Student: What surface of the target does this minibinder cover?

Tutor: The target is Immunity protein 50 of a polymorphic toxin system, from Streptosporangiaceae. The binder lies across several strands and their neighbouring loops, where hydrophobic side chains mix with acidic ones. All structures and binding effects here are computed, with none measured.

Student: Here is the target sequence: MSNDETRTVRLTVEVADCGIAGLQDKELDGYADTPAQSVGFIEVEKGCVTLHITHQWGPADFAVTIADRDPGADLATYEDIVEIGYVSMSGEVEMSGFTFDEAVMHPLPPLPAGPGTYRIRYHVKDMDWEGARDGGVDNHYLQIWPAPLEDPVVVKATSDMSEYFLDRENFKRARGL

And here is the starting binder, our first baseline: GYEVEVFFLEEEKKVRIIVQMSDDREKSFEFNFDPDDDDNEIALKLSEEENTLFVKFQGKLRFFKL

Predicted starting complex, target first:
Amino acid sequence: MSNDETRTVRLTVEVADCGIAGLQDKELDGYADTPAQSVGFIEVEKGCVTLHITHQWGPADFAVTIADRDPGADLATYEDIVEIGYVSMSGEVEMSGFTFDEAVMHPLPPLPAGPGTYRIRYHVKDMDWEGARDGGVDNHYLQIWPAPLEDPVVVKATSDMSEYFLDRENFKRARGL
Amino acid sequence: GYEVEVFFLEEEKKVRIIVQMSDDREKSFEFNFDPDDDDNEIALKLSEEENTLFVKFQGKLRFFKL
Repeated sequence: MSNDETRTVRLTVEVADCGIAGLQDKELDGYADTPAQSVGFIEVEKGCVTLHITHQWGPADFAVTIADRDPGADLATYEDIVEIGYVSMSGEVEMSGFTFDEAVMHPLPPLPAGPGTYRIRYHVKDMDWEGARDGGVDNHYLQIWPAPLEDPVVVKATSDMSEYFLDRENFKRARGL
Repeated sequence: GYEVEVFFLEEEKKVRIIVQMSDDREKSFEFNFDPDDDDNEIALKLSEEENTLFVKFQGKLRFFKL
């Protein structure tokens, strides 16, 4: 019997200022005592993920694949792709942005290994584009699957904005070494 | 309703948020701040429908369940 389970969902978060969306374990109880790790457009604390998106304001469309194993990066579609480790306390995660209006929490499909360690691969395109608020589902793509924790990895980095975030420490942001 | 207090714990490099709820319950949340980042604005949104405190601070977004 095939037990490969891959679920892809599409959702839209509203963002205001700073161009960030969040992905977080439902059992995050407010004690973030571990240092953040980051790579490019993604930053992770235990249970908590901050995602930089293509624009500062308005709706941001996401596709999210929850998989039993590494589904493979979509190298042809996306301009910048990074990977990072993530610890889930409950295996139940949700996404949202921050707005001054009514916020909406978007639960994701359950993580397939429950509480434990995962790999997140974050794909983006059009990060250098200015002006328009059309984020399209293909502009932000997450893959999450069970894996041992490993160091952050840059899979692909072609935009100027990716270069800026990866070299954050010309403005001295640590990248987790 | 709710009462929300924010404390900057400078020696520990943490922010503590205390939410006092109408039924005498109290919830406390802590998270790190970067003392070298001069952005000290904190934005809070309390959603009764989602029973959640949304916090935006120093480029990070957190959702605390109440």

Round one changes binder Glu49 to Asp, Phe54 to Trp and Lys56 to Ala. Glu49 sits near the target's like-charged Glu102, Phe54 rests on its Phe98, Ala103 and Met105, and Lys56 pairs with its Asp17 while touching Ile20 and Phe98. What happens?

Tutor: Predicted binding is reduced, so the baseline stays. Trp54 adds a hydrogen bond to target Ser96, but Ala56 retains only target Phe98, and Asp49 makes no lasting contact. The three effects cannot be separated.

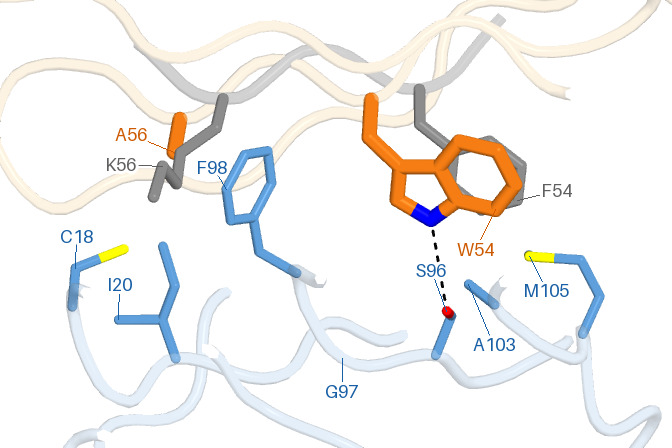
Phe54 to Trp and Lys56 to Ala near target Ile20, Ser96 and Phe98, with old side chains gray, new ones orange and target residues blue. The close-ups each come from a single predicted structure, whose polar contacts are dashed; a bond that most other predictions lack is treated as absent in the text.

Student: What about Leu61 to Gln? The leucine, on binder strand 6, lies against target Ala21, Gly97 and Phe98.

Tutor: The predicted loss is large, and the model cannot place the binder reliably. A polar amide probably suits this greasy patch poorly, since burying it costs hydrogen bonds to water. Leucine stays.

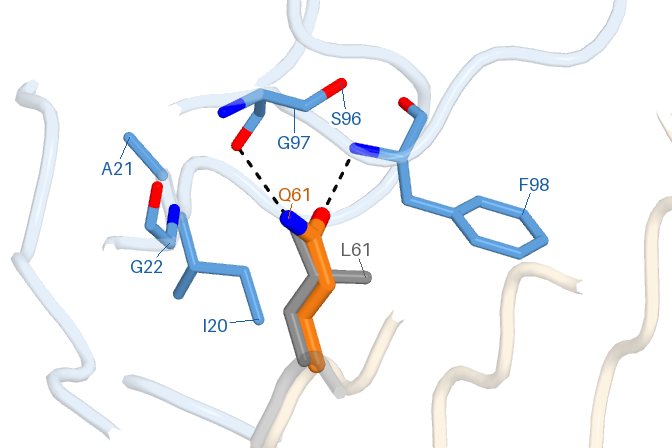
Leu61 to Gln beside target Ala21, Gly97 and Phe98.

Student: Next come Glu30 to Leu and Lys60 to Val. Glu30 touches target Tyr31 and bonds through its backbone to Gly30 and Ala32; Lys60 forms a salt bridge with target Glu43.

Tutor: Predicted binding is essentially unchanged, and neither is kept. Leu30 preserves the backbone bonds, which need no particular side chain. Val60 only grazes target Glu43, Cys48 and Thr50, suggesting the salt bridge is dispensable.

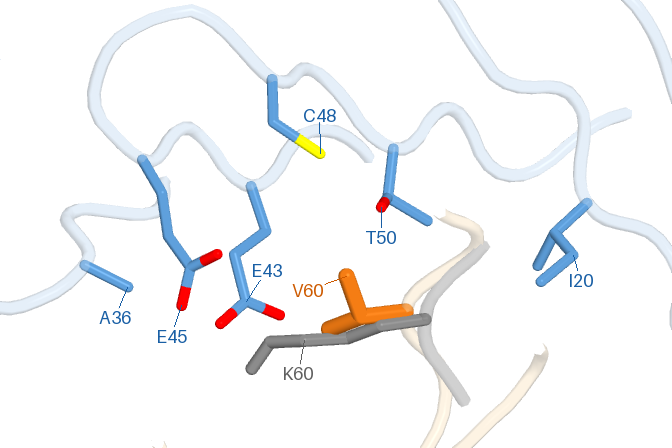
Lys60 to Val near target Glu43, Cys48 and Thr50.

Student: And Lys14 to Arg, on strand 2, where the lysine just brushes target Asp33?

Tutor: It ranks about level, so the baseline stands. Arginine forms a salt bridge with that aspartate, but water may compete for the charges and leave little net benefit.

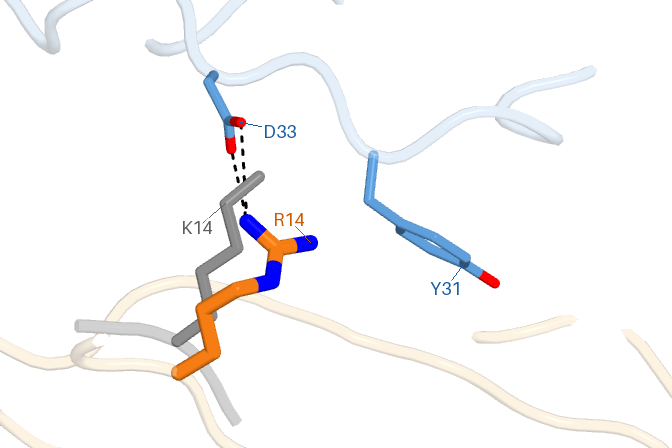
Lys14 to Arg near target Tyr31 and Asp33.

Student: Ser47, on strand 4, has no persistent partner on the target. How does Ser47 to Tyr fare?

Tutor: Predicted affinity falls, and serine remains. Tyrosine hydrogen-bonds to target Thr99 and touches Glu102 and Ala103, while binder Lys45 loses its bond to the backbone of target Asp101. The ring may disturb the fit against this loop.

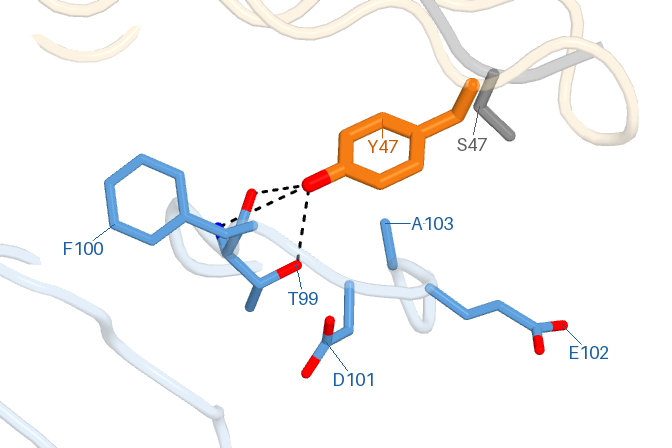
Ser47 to Tyr beside the target's Thr99 to Ala103 stretch.

Student: Then Phe63 to Trp. This strand 6 ring covers target Gly22, Gln24, Ser96 and Met105, and its backbone bonds to Gln24.

Tutor: Predicted binding is improved, making this the new baseline. Tryptophan keeps those contacts, reaches target Leu23, Glu94 and Met95, and hydrogen-bonds to Glu94. The larger ring probably fills the site better while offering an NH donor that phenylalanine lacks.

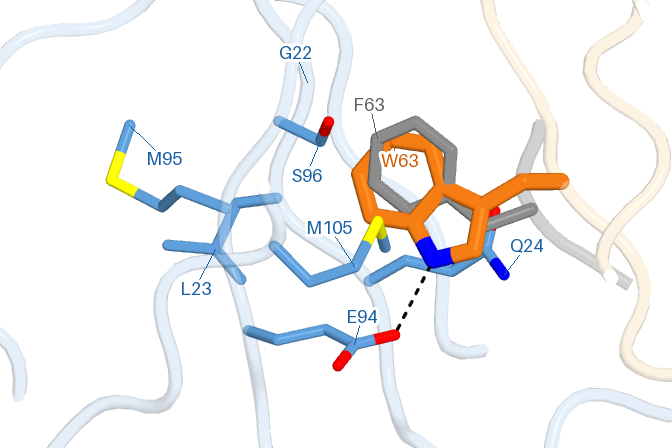
Phe63 to Trp among target Gly22, Gln24, Glu94, Ser96 and Met105.

Student: What of Asp36 to Glu, Glu49 to Met and Glu50 to Leu, all in loops? Asp36 has no regular target contact, Glu49 is near target Glu102, and Glu50 leans on target Met105.

Tutor: The binder is far less likely to bind, by the model, and all three are dropped. No dependable complex emerges, so contacts cannot explain the loss. Exposed hydrophobic side chains might unsettle the binder's loop.

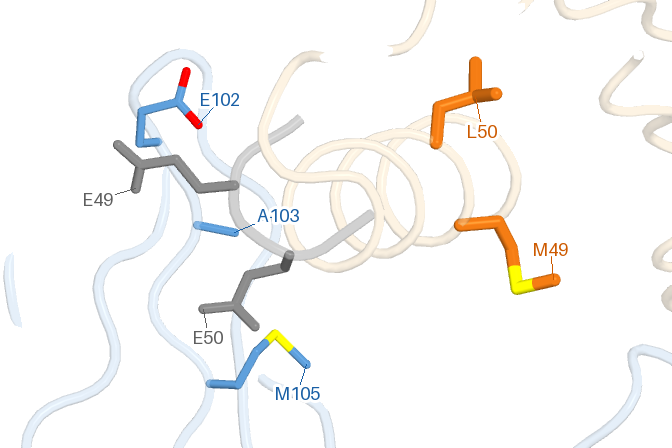
Glu49 to Met and Glu50 to Leu, overlaid on the baseline pose near target Glu102 and Met105.

Student: Now Asp37 to Trp, Phe54 to Gln and Lys65 to His. Asp37 pairs with target Arg175, Lys65 pairs with target Glu94, and Phe54 touches target Ser96, Phe98, Ala103 and Met105.

Tutor: This ranks worse and is set aside. Trp37 meets target Lys172, His65 hydrogen-bonds to target Glu94, and Gln54 bonds to target Ser96 and Gly97. Those bonds may not repay losing the salt bridges and an aromatic ring, though no single substitution can be blamed.

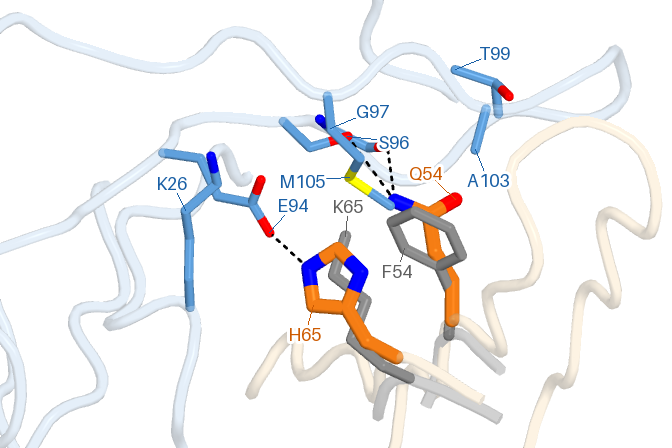
Phe54 to Gln and Lys65 to His near target Glu94, Ser96, Gly97 and Met105.

Student: How about Phe64 to Trp, where the strand 6 ring rests on target Asp29 and Gly30?

Tutor: The result is a predicted loss, so phenylalanine stays. Tryptophan contacts target Leu28 instead, and binder Glu30 and Asn32 lose bonds to the backbone of target Tyr31 and Ala32. Extra bulk may push that loop out of alignment.

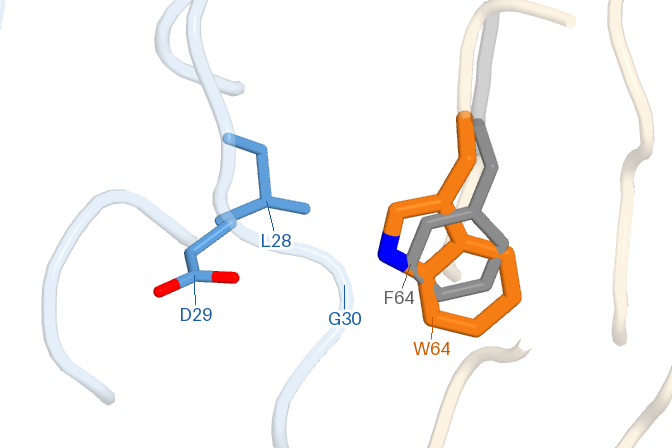
Phe64 to Trp beside target Leu28, Asp29 and Gly30.

Student: Take Asp37 to Glu with Leu44 to Gln. Asp37 has its bridge to target Arg175, and Leu44 only skims target Phe98.

Tutor: Predicted affinity holds steady, and the baseline with it. Glu37 gives up the bridge and grazes target Lys172, while Gln44 remains as marginal as the leucine. Both positions seem peripheral.

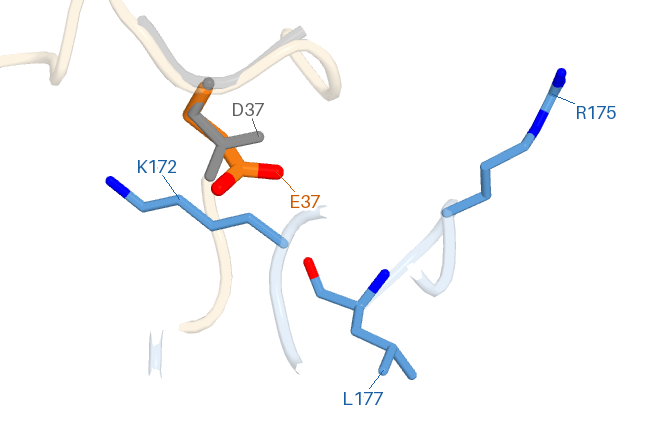
Asp37 to Glu near target Lys172 and Arg175.

Student: And Phe54 to Tyr alone, on strand 5, against target Ser96, Phe98, Ala103 and Met105?

Tutor: Predicted binding is reduced, and Phe54 is retained. Tyrosine loses target Ser96, and binder Glu50 loses target Met105. The site may favor a nonpolar ring of phenylalanine's size, which also fits the tryptophan and glutamine rounds, although those carried other substitutions.

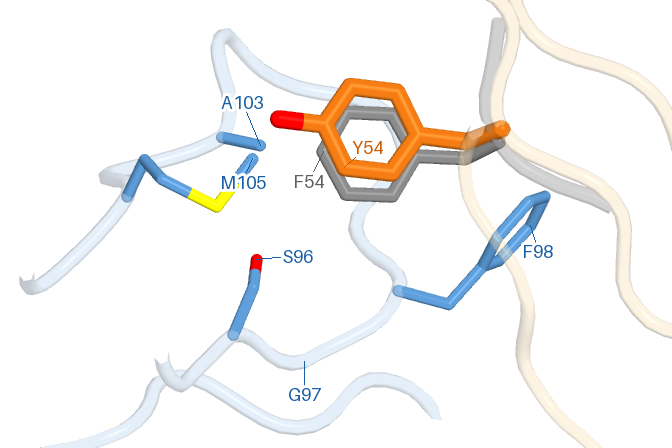
Phe54 to Tyr near target Ser96, Phe98, Ala103 and Met105.

Student: Next are Asp24 to Gly, Lys56 to Leu and Lys60 to Ile. Asp24 has no consistent target contact. Lys56 touches target Cys18, Ile20 and Phe98 and bonds to Asp17's backbone. Lys60 lies along target Glu43 and Glu45, pairing with Glu43 but sitting near the positive Arg175.

Tutor: Predicted affinity rises, and all three enter the baseline. Leu56 lies against target Ile20 and Phe98, Ile60 stays against the glutamates, and Gly24 still has no partner. Binder Lys45 now pairs with target Asp17. Leucine plausibly suits the hydrophobic patch, and isoleucine removes a repulsion, but the credit belongs to the set.

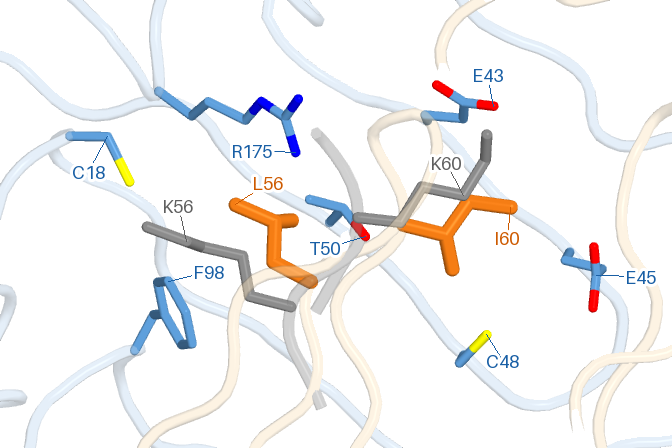
Lys56 to Leu and Lys60 to Ile near target Glu43, Glu45, Phe98 and Arg175.

Student: What about Val55 to Ala and Gly59 to Glu? Val55 lightly touches target Phe98, and Gly59, in a loop, grazes target Glu43 and Thr50.

Tutor: It ranks far worse, with no trustworthy placement, and is discarded. Glutamate could strain a turn that needs glycine or repel target Glu43, and alanine could weaken the binder's strand. These remain guesses.

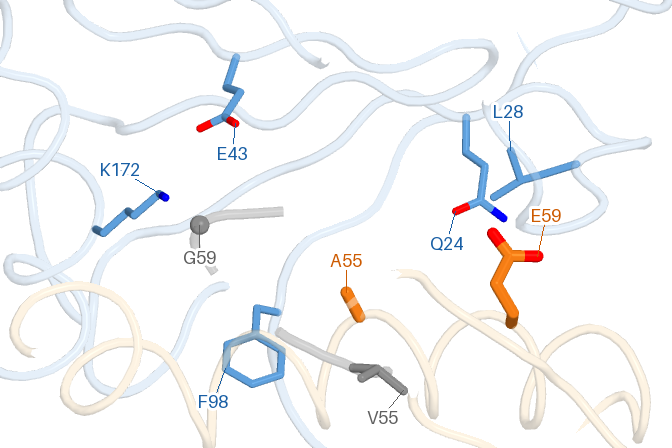
Val55 to Ala and Gly59 to Glu, overlaid on the baseline pose near target Glu43 and Phe98.

Student: Consider Asn32 to Ser, Lys45 to Gln and Trp63 to Phe. Asn32 bonds to the backbone of target Gly30 and Ala32. Lys45 pairs with target Asp17 and lies along Phe98, Thr99 and Phe100. Trp63 fills its site beside target Glu94.

Tutor: Predicted affinity falls sharply, so the baseline is kept. Ser32 merely brushes target Ala32, Gln45 holds only target Phe100, and Phe63 surrenders target Leu23, Glu94 and Met95. Round six suggests that removing tryptophan contributes, but the others may too.

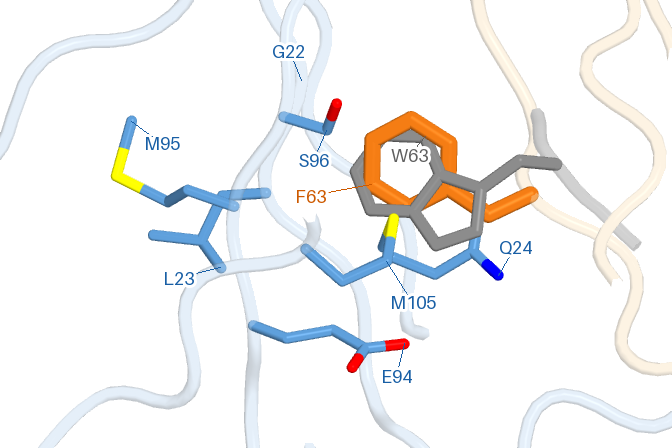
Trp63 to Phe near target Leu23, Glu94 and Met95.

Student: Then Phe31 to Tyr, Asp37 to Tyr and Glu48 to Val. Phe31 touches target Gly30, Asp37 now pairs with target Lys172, and Glu48's backbone bonds to target Asp101.

Tutor: The model finds this less likely to bind, and it is not adopted. The binder shifts: Tyr31 moves to target Ala32, Tyr37 hardly reaches target Lys172, and Val48 loses contact. Binder Ala43 also leaves target Phe98, so the overall fit may suffer.

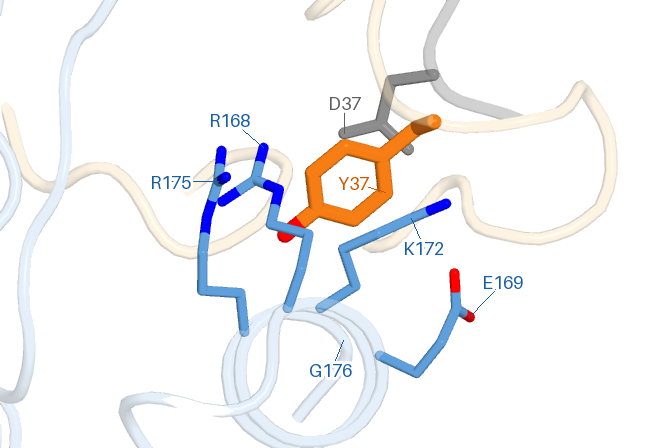
Asp37 to Tyr near target Lys172 and Arg175.

Student: What if Asp37 to Tyr comes with Glu41 to Ser, trading the bridge to target Lys172 and a loop residue with no stable partner?

Tutor: Predicted binding is about unchanged, and the baseline remains. Tyr37 rests against target Lys172, and Ser41 stays unengaged. Tyrosine appears tolerated, hinting that the previous loss involves binder position 31 or 48.

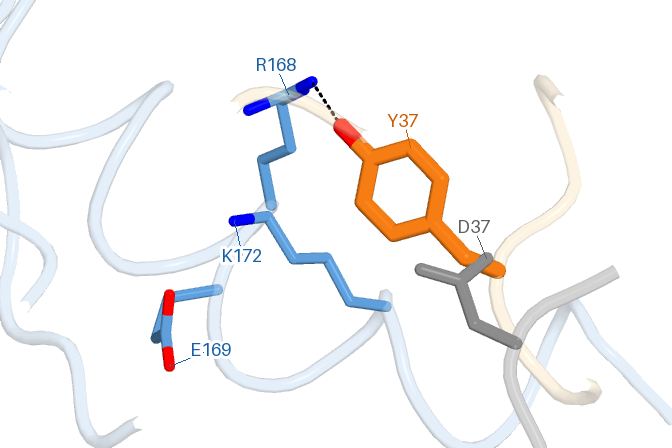
Asp37 to Tyr near target Arg168, Glu169 and Lys172.

Student: And Ser47 to Ala? The serine now makes faint contact with target Phe100, Asp101 and Ala103.

Tutor: There is a large predicted loss, without a reliable complex, so serine stays. Such faint contacts do not explain it. Since tyrosine also ranks worse, the position may need a small polar side chain, perhaps to support the binder's own shape.

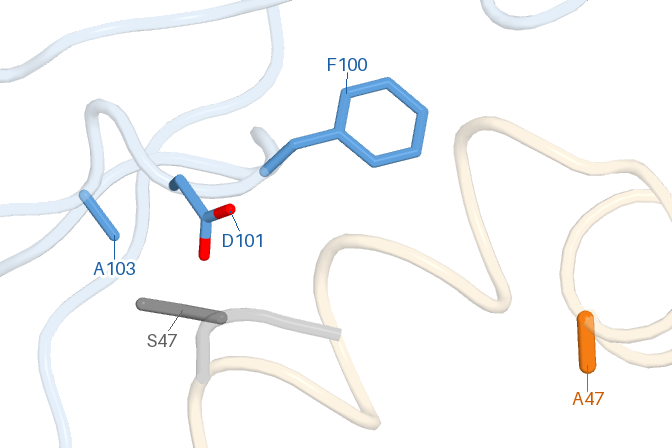
Ser47 to Ala, overlaid on the baseline pose near target Phe100, Asp101 and Ala103.

Student: How do Phe33 to Leu and Lys45 to Val fare? Phe33, in a loop, has no lasting target contact. Lys45, on strand 4, pairs with target Asp17 and touches Phe98, Thr99 and Phe100.

Tutor: They bring a predicted gain and join the baseline. Val45 gives up the salt bridge but sits against target Phe98 and Phe100, and binder Asn32 gains a hydrogen bond to target Glu45. Valine favors strands and plausibly suits those rings, though Leu33, still without a target partner, could help indirectly.

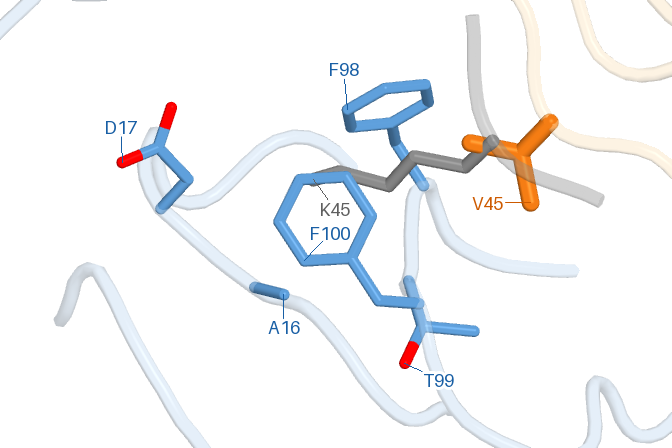
Lys45 to Val near target Asp17, Phe98 and Phe100.

Student: Which design is best overall?

Tutor: That one, carrying Gly24, Leu33, Val45, Leu56, Ile60 and Trp63. It ranks far better than the start, with a confidently predicted interface.

Its sequence is: GYEVEVFFLEEEKKVRIIVQMSDGREKSFEFNLDPDDDDNEIALVLSEEENTLFVLFQGILRWFKL

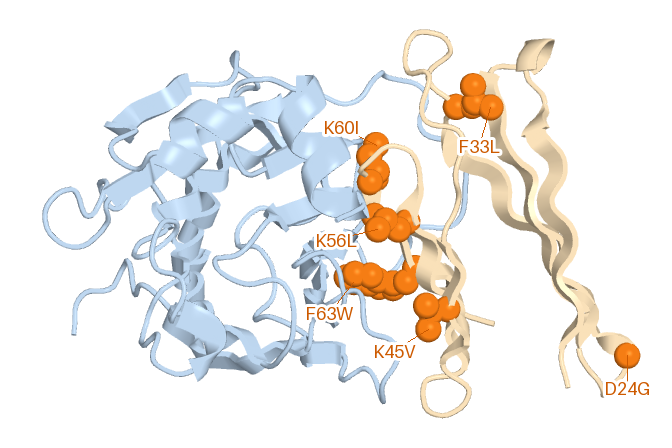
The final complex, with the target pale blue, the binder pale orange and side chains that differ from the start as orange spheres.

Student: So what does this target want from a binder?

Tutor: The predictions favor hydrophobic cover around target Ile20, Phe98, Phe100 and Met105. The clearest evidence supports binder Leu61 on the nonpolar patch, Phe54 beside target Met105, and Trp63 filling its site while bonding to target Glu94. Aliphatic side chains at binder positions 45, 56 and 60 are favored too, though each arrives with other substitutions.

Backbone bonds from binder Glu30 and Asn32 hold the target loop around Tyr31, while salt bridges from binder positions 14, 37 and 60 seem to matter little. The predictions argue for keeping binder Ser47 and against polar groups at 54 or 61 and extra bulk at 64. Less certainly, they discourage hydrophobic replacements in the binder's acidic loop at 48 to 50, or disturbing its Val55 and Gly59.